Designing a minibinder against a Bacillales cupin

The site on this cupin domain-containing protein from Bacillales mixes greasy side chains with charged ones and with exposed backbone, across strands and loops. A binder has to cover the nonpolar parts without stranding polar groups that would otherwise pair with water.

Target: MKDLFSVDITNSEWKFVMDGIEQIPLRDENGELRYVVRFAPGAKFPQHTHKDTEELFVLDGTLISNDVEYGAGSYLCYGPNTKHEPWSEKGCLVLVMERNAG

Starting design, a helical minibinder of 80 residues: QFTYEDIEEIKKKRMVPQSAYNFLEDFLETSELVEKYKKGDKGKKVTKEELEYYRKNKKMFERRMRKLMKLVEEKRRKQQ

A model of the two together, with the target as the first chain:
Amino acid sequence: MKDLFSVDITNSEWKFVMDGIEQIPLRDENGELRYVVRFAPGAKFPQHTHKDTEELFVLDGTLISNDVEYGAGSYLCYGPNTKHEPWSEKGCLVLVMERNAG
Amino acid sequence: QFTYEDIEEIKKKRMVPQSAYNFLEDFLETSELVEKYKKGDKGKKVTKEELEYYRKNKKMFERRMRKLMKLVEEKRRKQQ
């Protein structure tokens, strides 16, 4: 088998994360975690501390983080020990890139 | 009452994004401070923000932990 890996999210099952928030896992290896996350309108992720660098790319809709709006095409990078409480008024789709600090 | 050990068991199954586990850990840490303060531990101070975070998120934390622990048990049974 080749090392190429792909996921078509239009053909994948959405998995529960919490009320109004679902995910499609993309990759989980070598401490590298990648997910597509969908926020329903009004969904809010409770405030949390990042243990390692987290990067977000807004694929569709609008994500609100620390009272700033980020539309499709936005890239966000949160360093370790930062906090945020991301939410979306009208819904959004976000690529999430995390590290599992061992 | 939920513990850090419960969270570690849930993390081993890799069922949700890491940020979701970070929330669980942050809440548990805050809840321990608030509970000690309520019991008269004068050496620990709890800020208004910590009290608000605790009160705001307690129900969600408990609901999330119960659901995730149930899913851990279901996965364990299927693997056996």

Every structure and every change in binding described here is computed, and none is measured. Edits are to the binder, and each mutant is compared with the baseline, the best design so far.

We begin with Asn22→Glu in helix 2 and Tyr53→Leu in helix 3. Neither old residue has assignable contacts, because the starting design cannot be placed reliably on the target. The mutant ranks lower. Its placement is uncertain too, so no structural explanation is available.

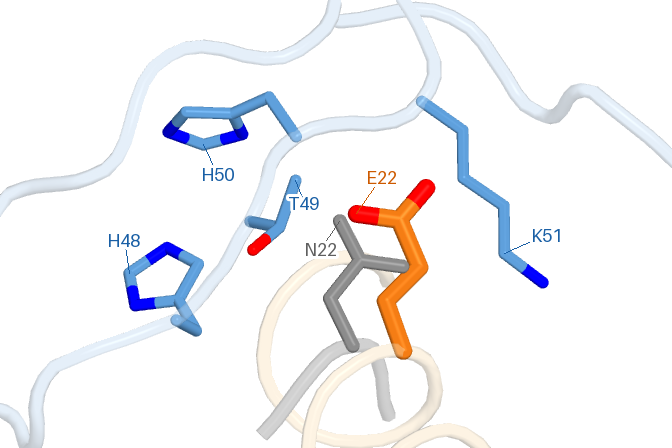
Asn22→Glu, with the old side chain gray, the new one orange, and target His48, Thr49, His50 and Lys51 blue. Only one of the repeated predictions is pictured each time, with dashes for its possible hydrogen bonds; the text goes by what most predictions agree on, which may be fewer bonds.

Met15→Thr and Val16→Tyr alter the loop before helix 2, again with no known partners. The ranking is essentially unchanged, and the binder remains unplaced.

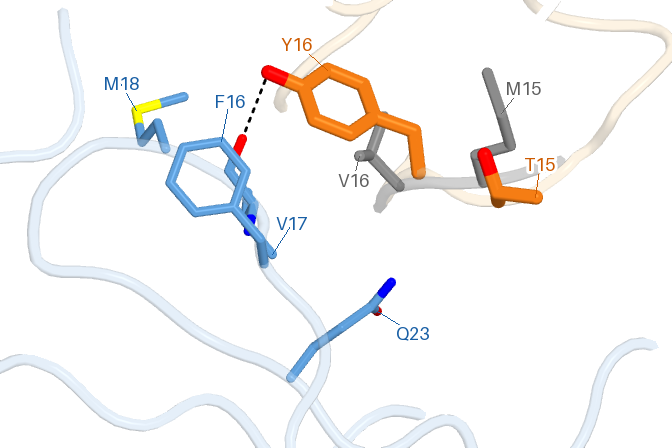
Met15→Thr and Val16→Tyr beside target Phe16, Val17, Met18 and Gln23.

Met15→Leu comes with Ala20→Trp, in helix 2, on the same starting design. The pair is predicted to be tolerated, without benefit. No definite binding mode emerges, and the baseline stays.

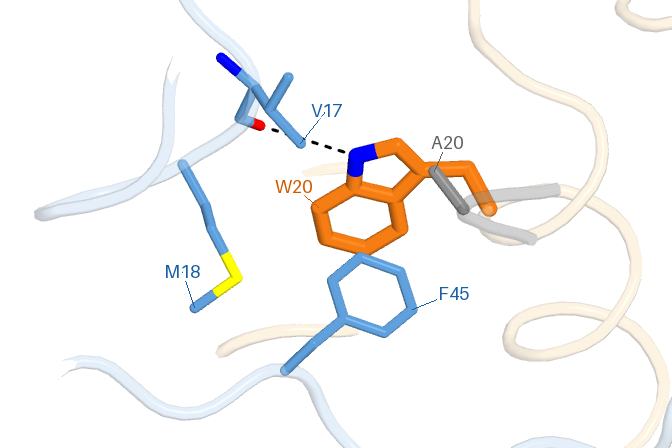
Ala20→Trp with target Val17, Met18 and Phe45.

Val16→Leu adds one carbon to a loop residue whose contacts are still undefined. This mutant ranks far higher and becomes the baseline. The binder now has a credible pose, with its Leu16 against target Val17. Leucine plausibly offers reach that valine lacks without the bulk of tyrosine, though tyrosine was tried only alongside another edit.

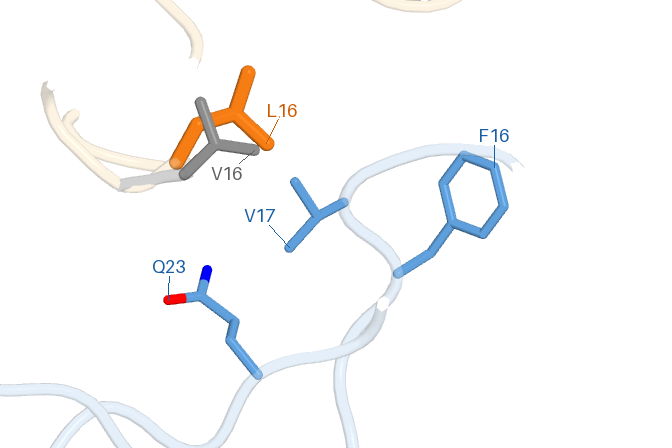
Val16→Leu near target Phe16, Val17 and Gln23.

Next door, Pro17→Leu replaces a ring that nestles against target Val17, Gln23 and Tyr35. The edit is predicted to be severely damaging. The pose becomes uncertain again, suggesting that proline's compact shape, or its restraint of the backbone, helps seat the loop.

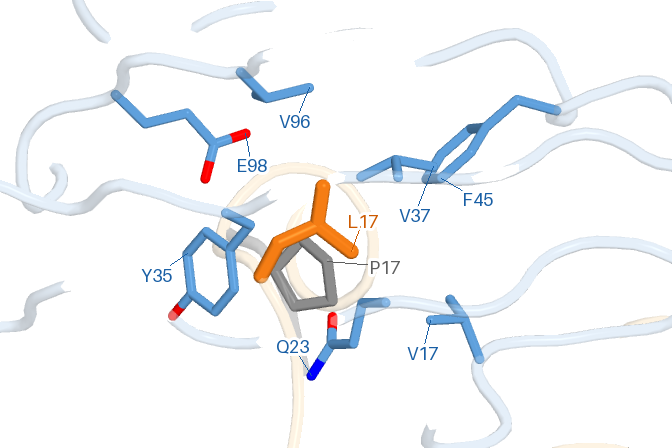
Pro17→Leu among target residues including Val17, Gln23 and Tyr35.

Pro17→Asp changes the same ring, while Asn22→Trp replaces an amide that hydrogen-bonds to the backbone of target Thr49 and rests on Lys51. By the score, the mutant is far inferior, and it has no dependable placement. Losing proline may be enough, but the tryptophan's share cannot be separated.

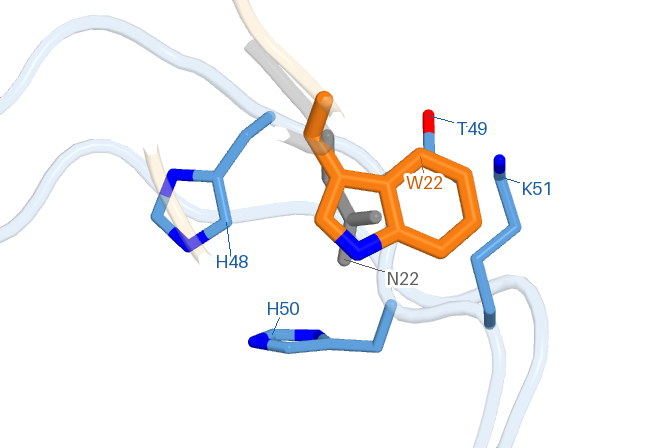
Asn22→Trp, laid onto the earlier design's pose, with target His48, Thr49, His50 and Lys51.

In the loop, Arg14→Tyr replaces the salt-bridge partner of target Asp28; with it, Ala20→Ile enlarges a residue that just grazes target Val17, Met18 and Phe45. The combination ranks far lower. No trustworthy pose remains, and either the missing charge or crowding by isoleucine could be responsible.

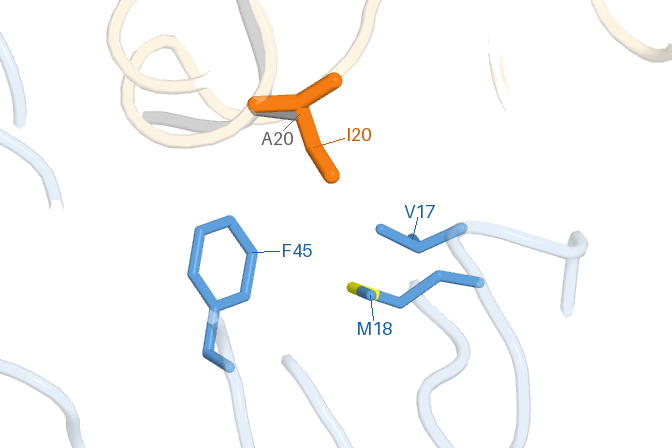
Ala20→Ile with target Val17, Met18 and Phe45.

Arg14→Leu changes only the arginine that pairs with target Asp28. Heavy damage is predicted, and the binder's position is again unresolved. Both mutants lacking this arginine fare badly, so its salt bridge probably helps anchor the loop.

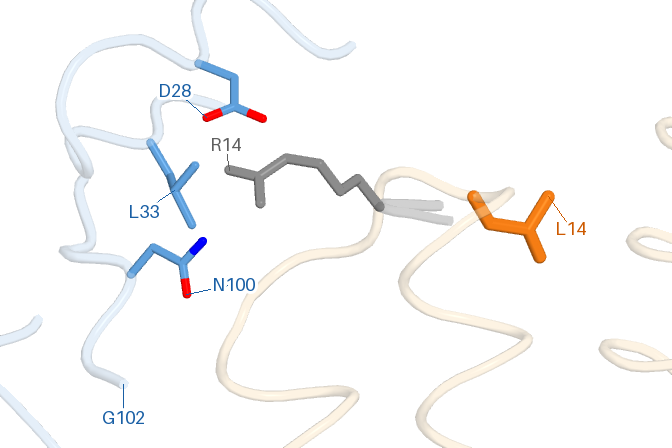
Arg14→Leu near target Asp28, Leu33, Asn100 and Gly102.

In helix 2, Phe23→Val shrinks a side chain lying on target Pro46. The mutant ranks lower. Valine touches target Phe45, Pro46 and His48, and some contacts appear elsewhere, but binder Tyr53 leaves target Gln47 and binder Lys56 loses its salt bridge to target Glu85. The smaller residue may let the helices settle differently, at the expense of those pairings.

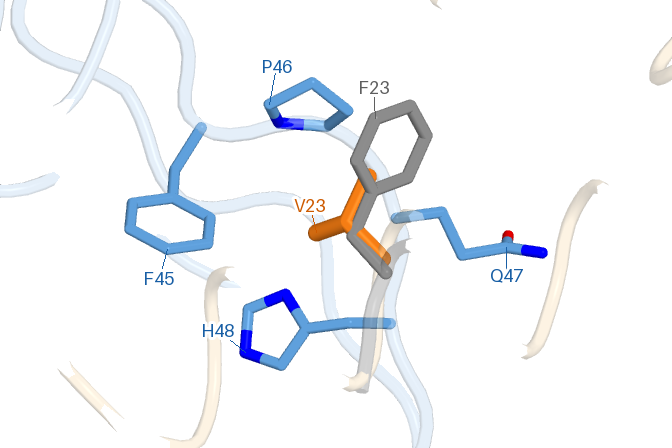
Phe23→Val beside target Phe45, Pro46, Gln47 and His48.

Gln18→Ile in helix 2 is paired with Arg64→Asn in helix 3. The glutamine leans on target Glu98 and bonds to it through its own backbone; the arginine lies across target Phe16 and Met18 and hydrogen-bonds to the backbone of Val17. The pair is predicted to be advantageous and is carried forward. Ile18 keeps the Glu98 interactions and adds target Leu33 and Asn100, while Asn64 retains the packing and bonds instead to the backbone of target Asp19. Binder Lys67, Leu68 and Leu71 close onto target Phe16, although binder Ser19 loses a hydrogen bond to target His48. Broader nonpolar packing is the likely gain, but neither edit can take sole credit.

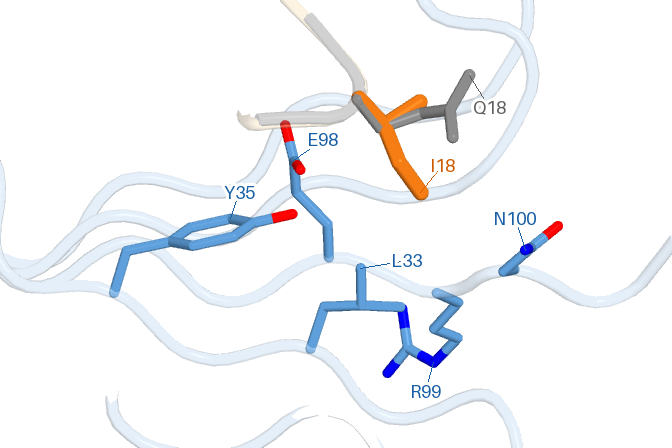
Gln18→Ile with target Leu33, Tyr35, Glu98, Arg99 and Asn100.

Ile7→Leu swaps isomers in helix 1, at a position with no lasting target contact. The ranking holds about level, and the edit is not kept. Leucine also stays clear of the target; a hydrogen bond from binder Ser19 to target Glu54 disappears without evident cost.

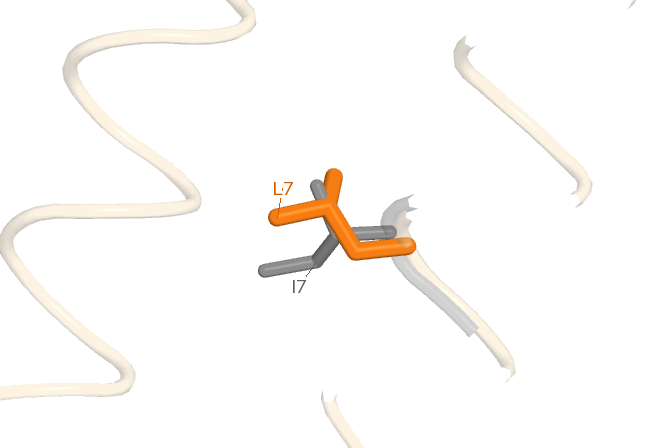
Ile7→Leu, with no target residue close enough to draw.

Lys38→Glu in helix 2 and Arg66→Lys in helix 3 change residues that do not consistently reach the target. They are predicted to be tolerated, and the baseline stands. Neither replacement engages the target, which probably explains the indifference, though the same Ser19 bond is lost.

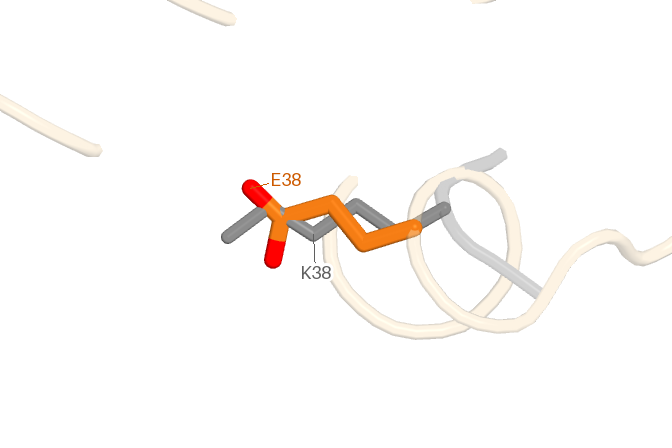
Lys38→Glu, with no target residue within drawing range.

Back in the loop, Met15→Pro alters a residue whose backbone hydrogen-bonds to target Gln23. The result is inferior by the score. That bond survives, but binder Arg14 trades target Asp28 for the backbone of target Phe16, and binder Leu16 and Asn22 lose their packing on target Val17 and Lys51, respectively. Proline here seems to bend the loop away from its partners.

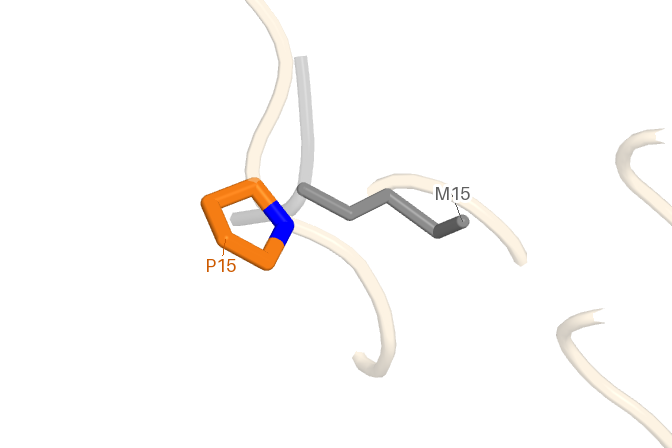
Met15→Pro, shown without target residues.

Leu33→Lys changes a helix 2 residue off the interface, and Met60→Phe changes one in helix 3 that touches target Asp19 and Pro46. This mutant ranks higher, and both edits join the baseline. Lys33 finds no steady partner, while Phe60 sits against target Met18 and Pro46. An aromatic ring between these nonpolar groups is the more obvious explanation, but no mutant isolates it.

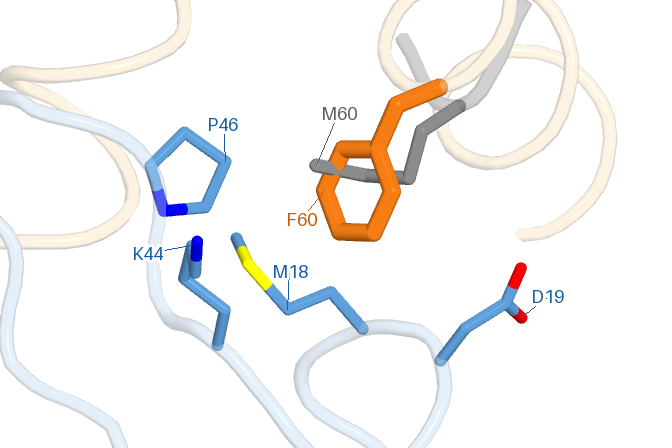
Met60→Phe with target Met18, Asp19, Lys44 and Pro46.

Farther along helix 3, Leu68→Lys replaces a side chain resting on target Phe16. The edit is predicted to be damaging. Lysine hydrogen-bonds to the backbone of target Val17 but gives up the ring, and the polar bond apparently does not repay the lost hydrophobic contact.

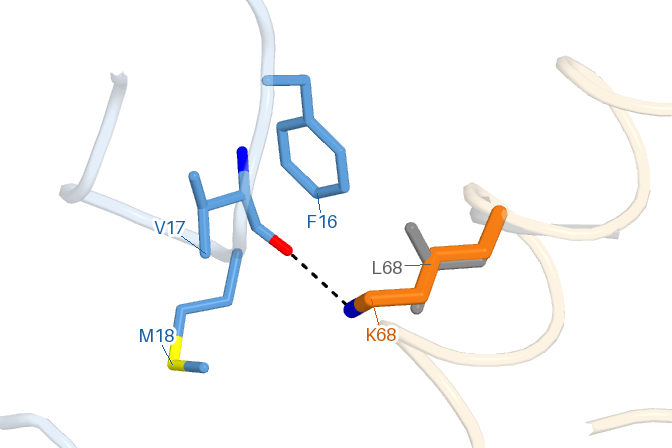
Leu68→Lys near target Phe16, Val17 and Met18.

Glu25→Asp shortens the helix 2 acid paired with target Lys51, and Asn64→Asp charges a residue that touches target Met18 and Asp19 and bonds to the latter's backbone. The mutant ranks far lower. Asp25 keeps its salt bridge, but Asp64 holds only Met18, binder Phe60 loses its packing, and binder Lys67 loses a salt bridge to target Asp19. Aspartate cannot donate the amide's hydrogen bond and should repel Asp19, so position 64 is the likelier cause, although the edits are not tested apart.

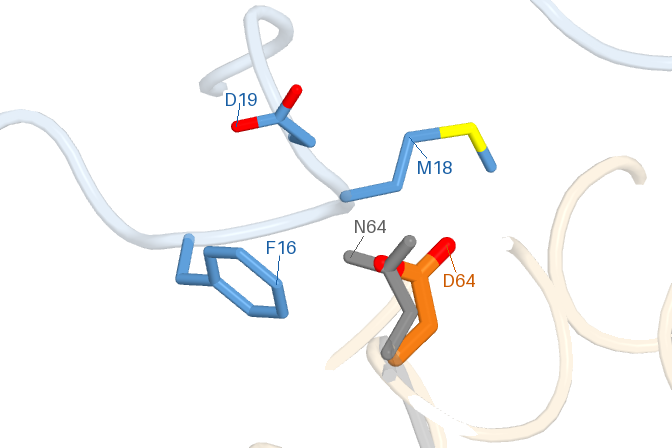
Asn64→Asp beside target Phe16, Met18 and Asp19.

The best design overall carries Val16→Leu, Gln18→Ile, Leu33→Lys, Met60→Phe and Arg64→Asn. It ranks far higher than the start, and its interface is confidently predicted.

Final design: QFTYEDIEEIKKKRMLPISAYNFLEDFLETSEKVEKYKKGDKGKKVTKEELEYYRKNKKFFERNMRKLMKLVEEKRRKQQ

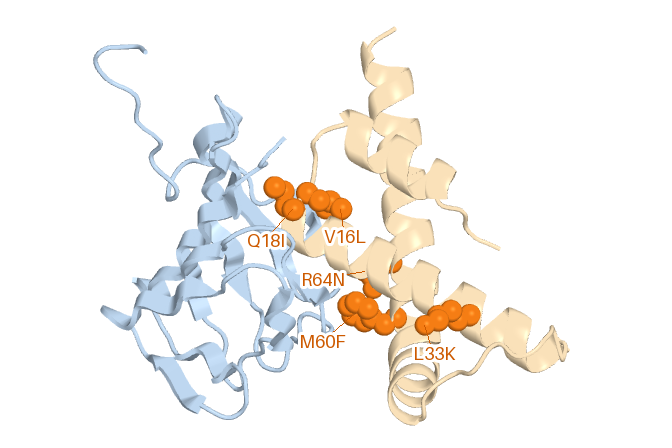
The final complex, with the target pale blue, the binder pale orange, and side chains that differ from the start as orange spheres.

Against this target, the predictions favor a binder loop with arginine at 14 for target Asp28, leucine at 16 for Val17, and proline at 17 against Val17, Gln23 and Tyr35. In helix 2, the preferred design sets isoleucine at 18 against target Leu33 and phenylalanine at 23 on Pro46, while binder Ser19, Asn22, Glu25 and Asp26 supply polar partners for target Glu98, Thr49 and Lys51. In helix 3, it has an aromatic ring at 60 for target Met18 and Pro46, a neutral hydrogen-bond donor at 64 for the Asp19 backbone, and leucines at 68 and 71 over Phe16. The choices at 18, 60 and 64 rest on paired edits.

The predictions argue against removing binder Arg14 or Pro17, putting proline at 15, shrinking 23 to valine or putting lysine at 68, and probably against placing an acid at 64 beside the target's own.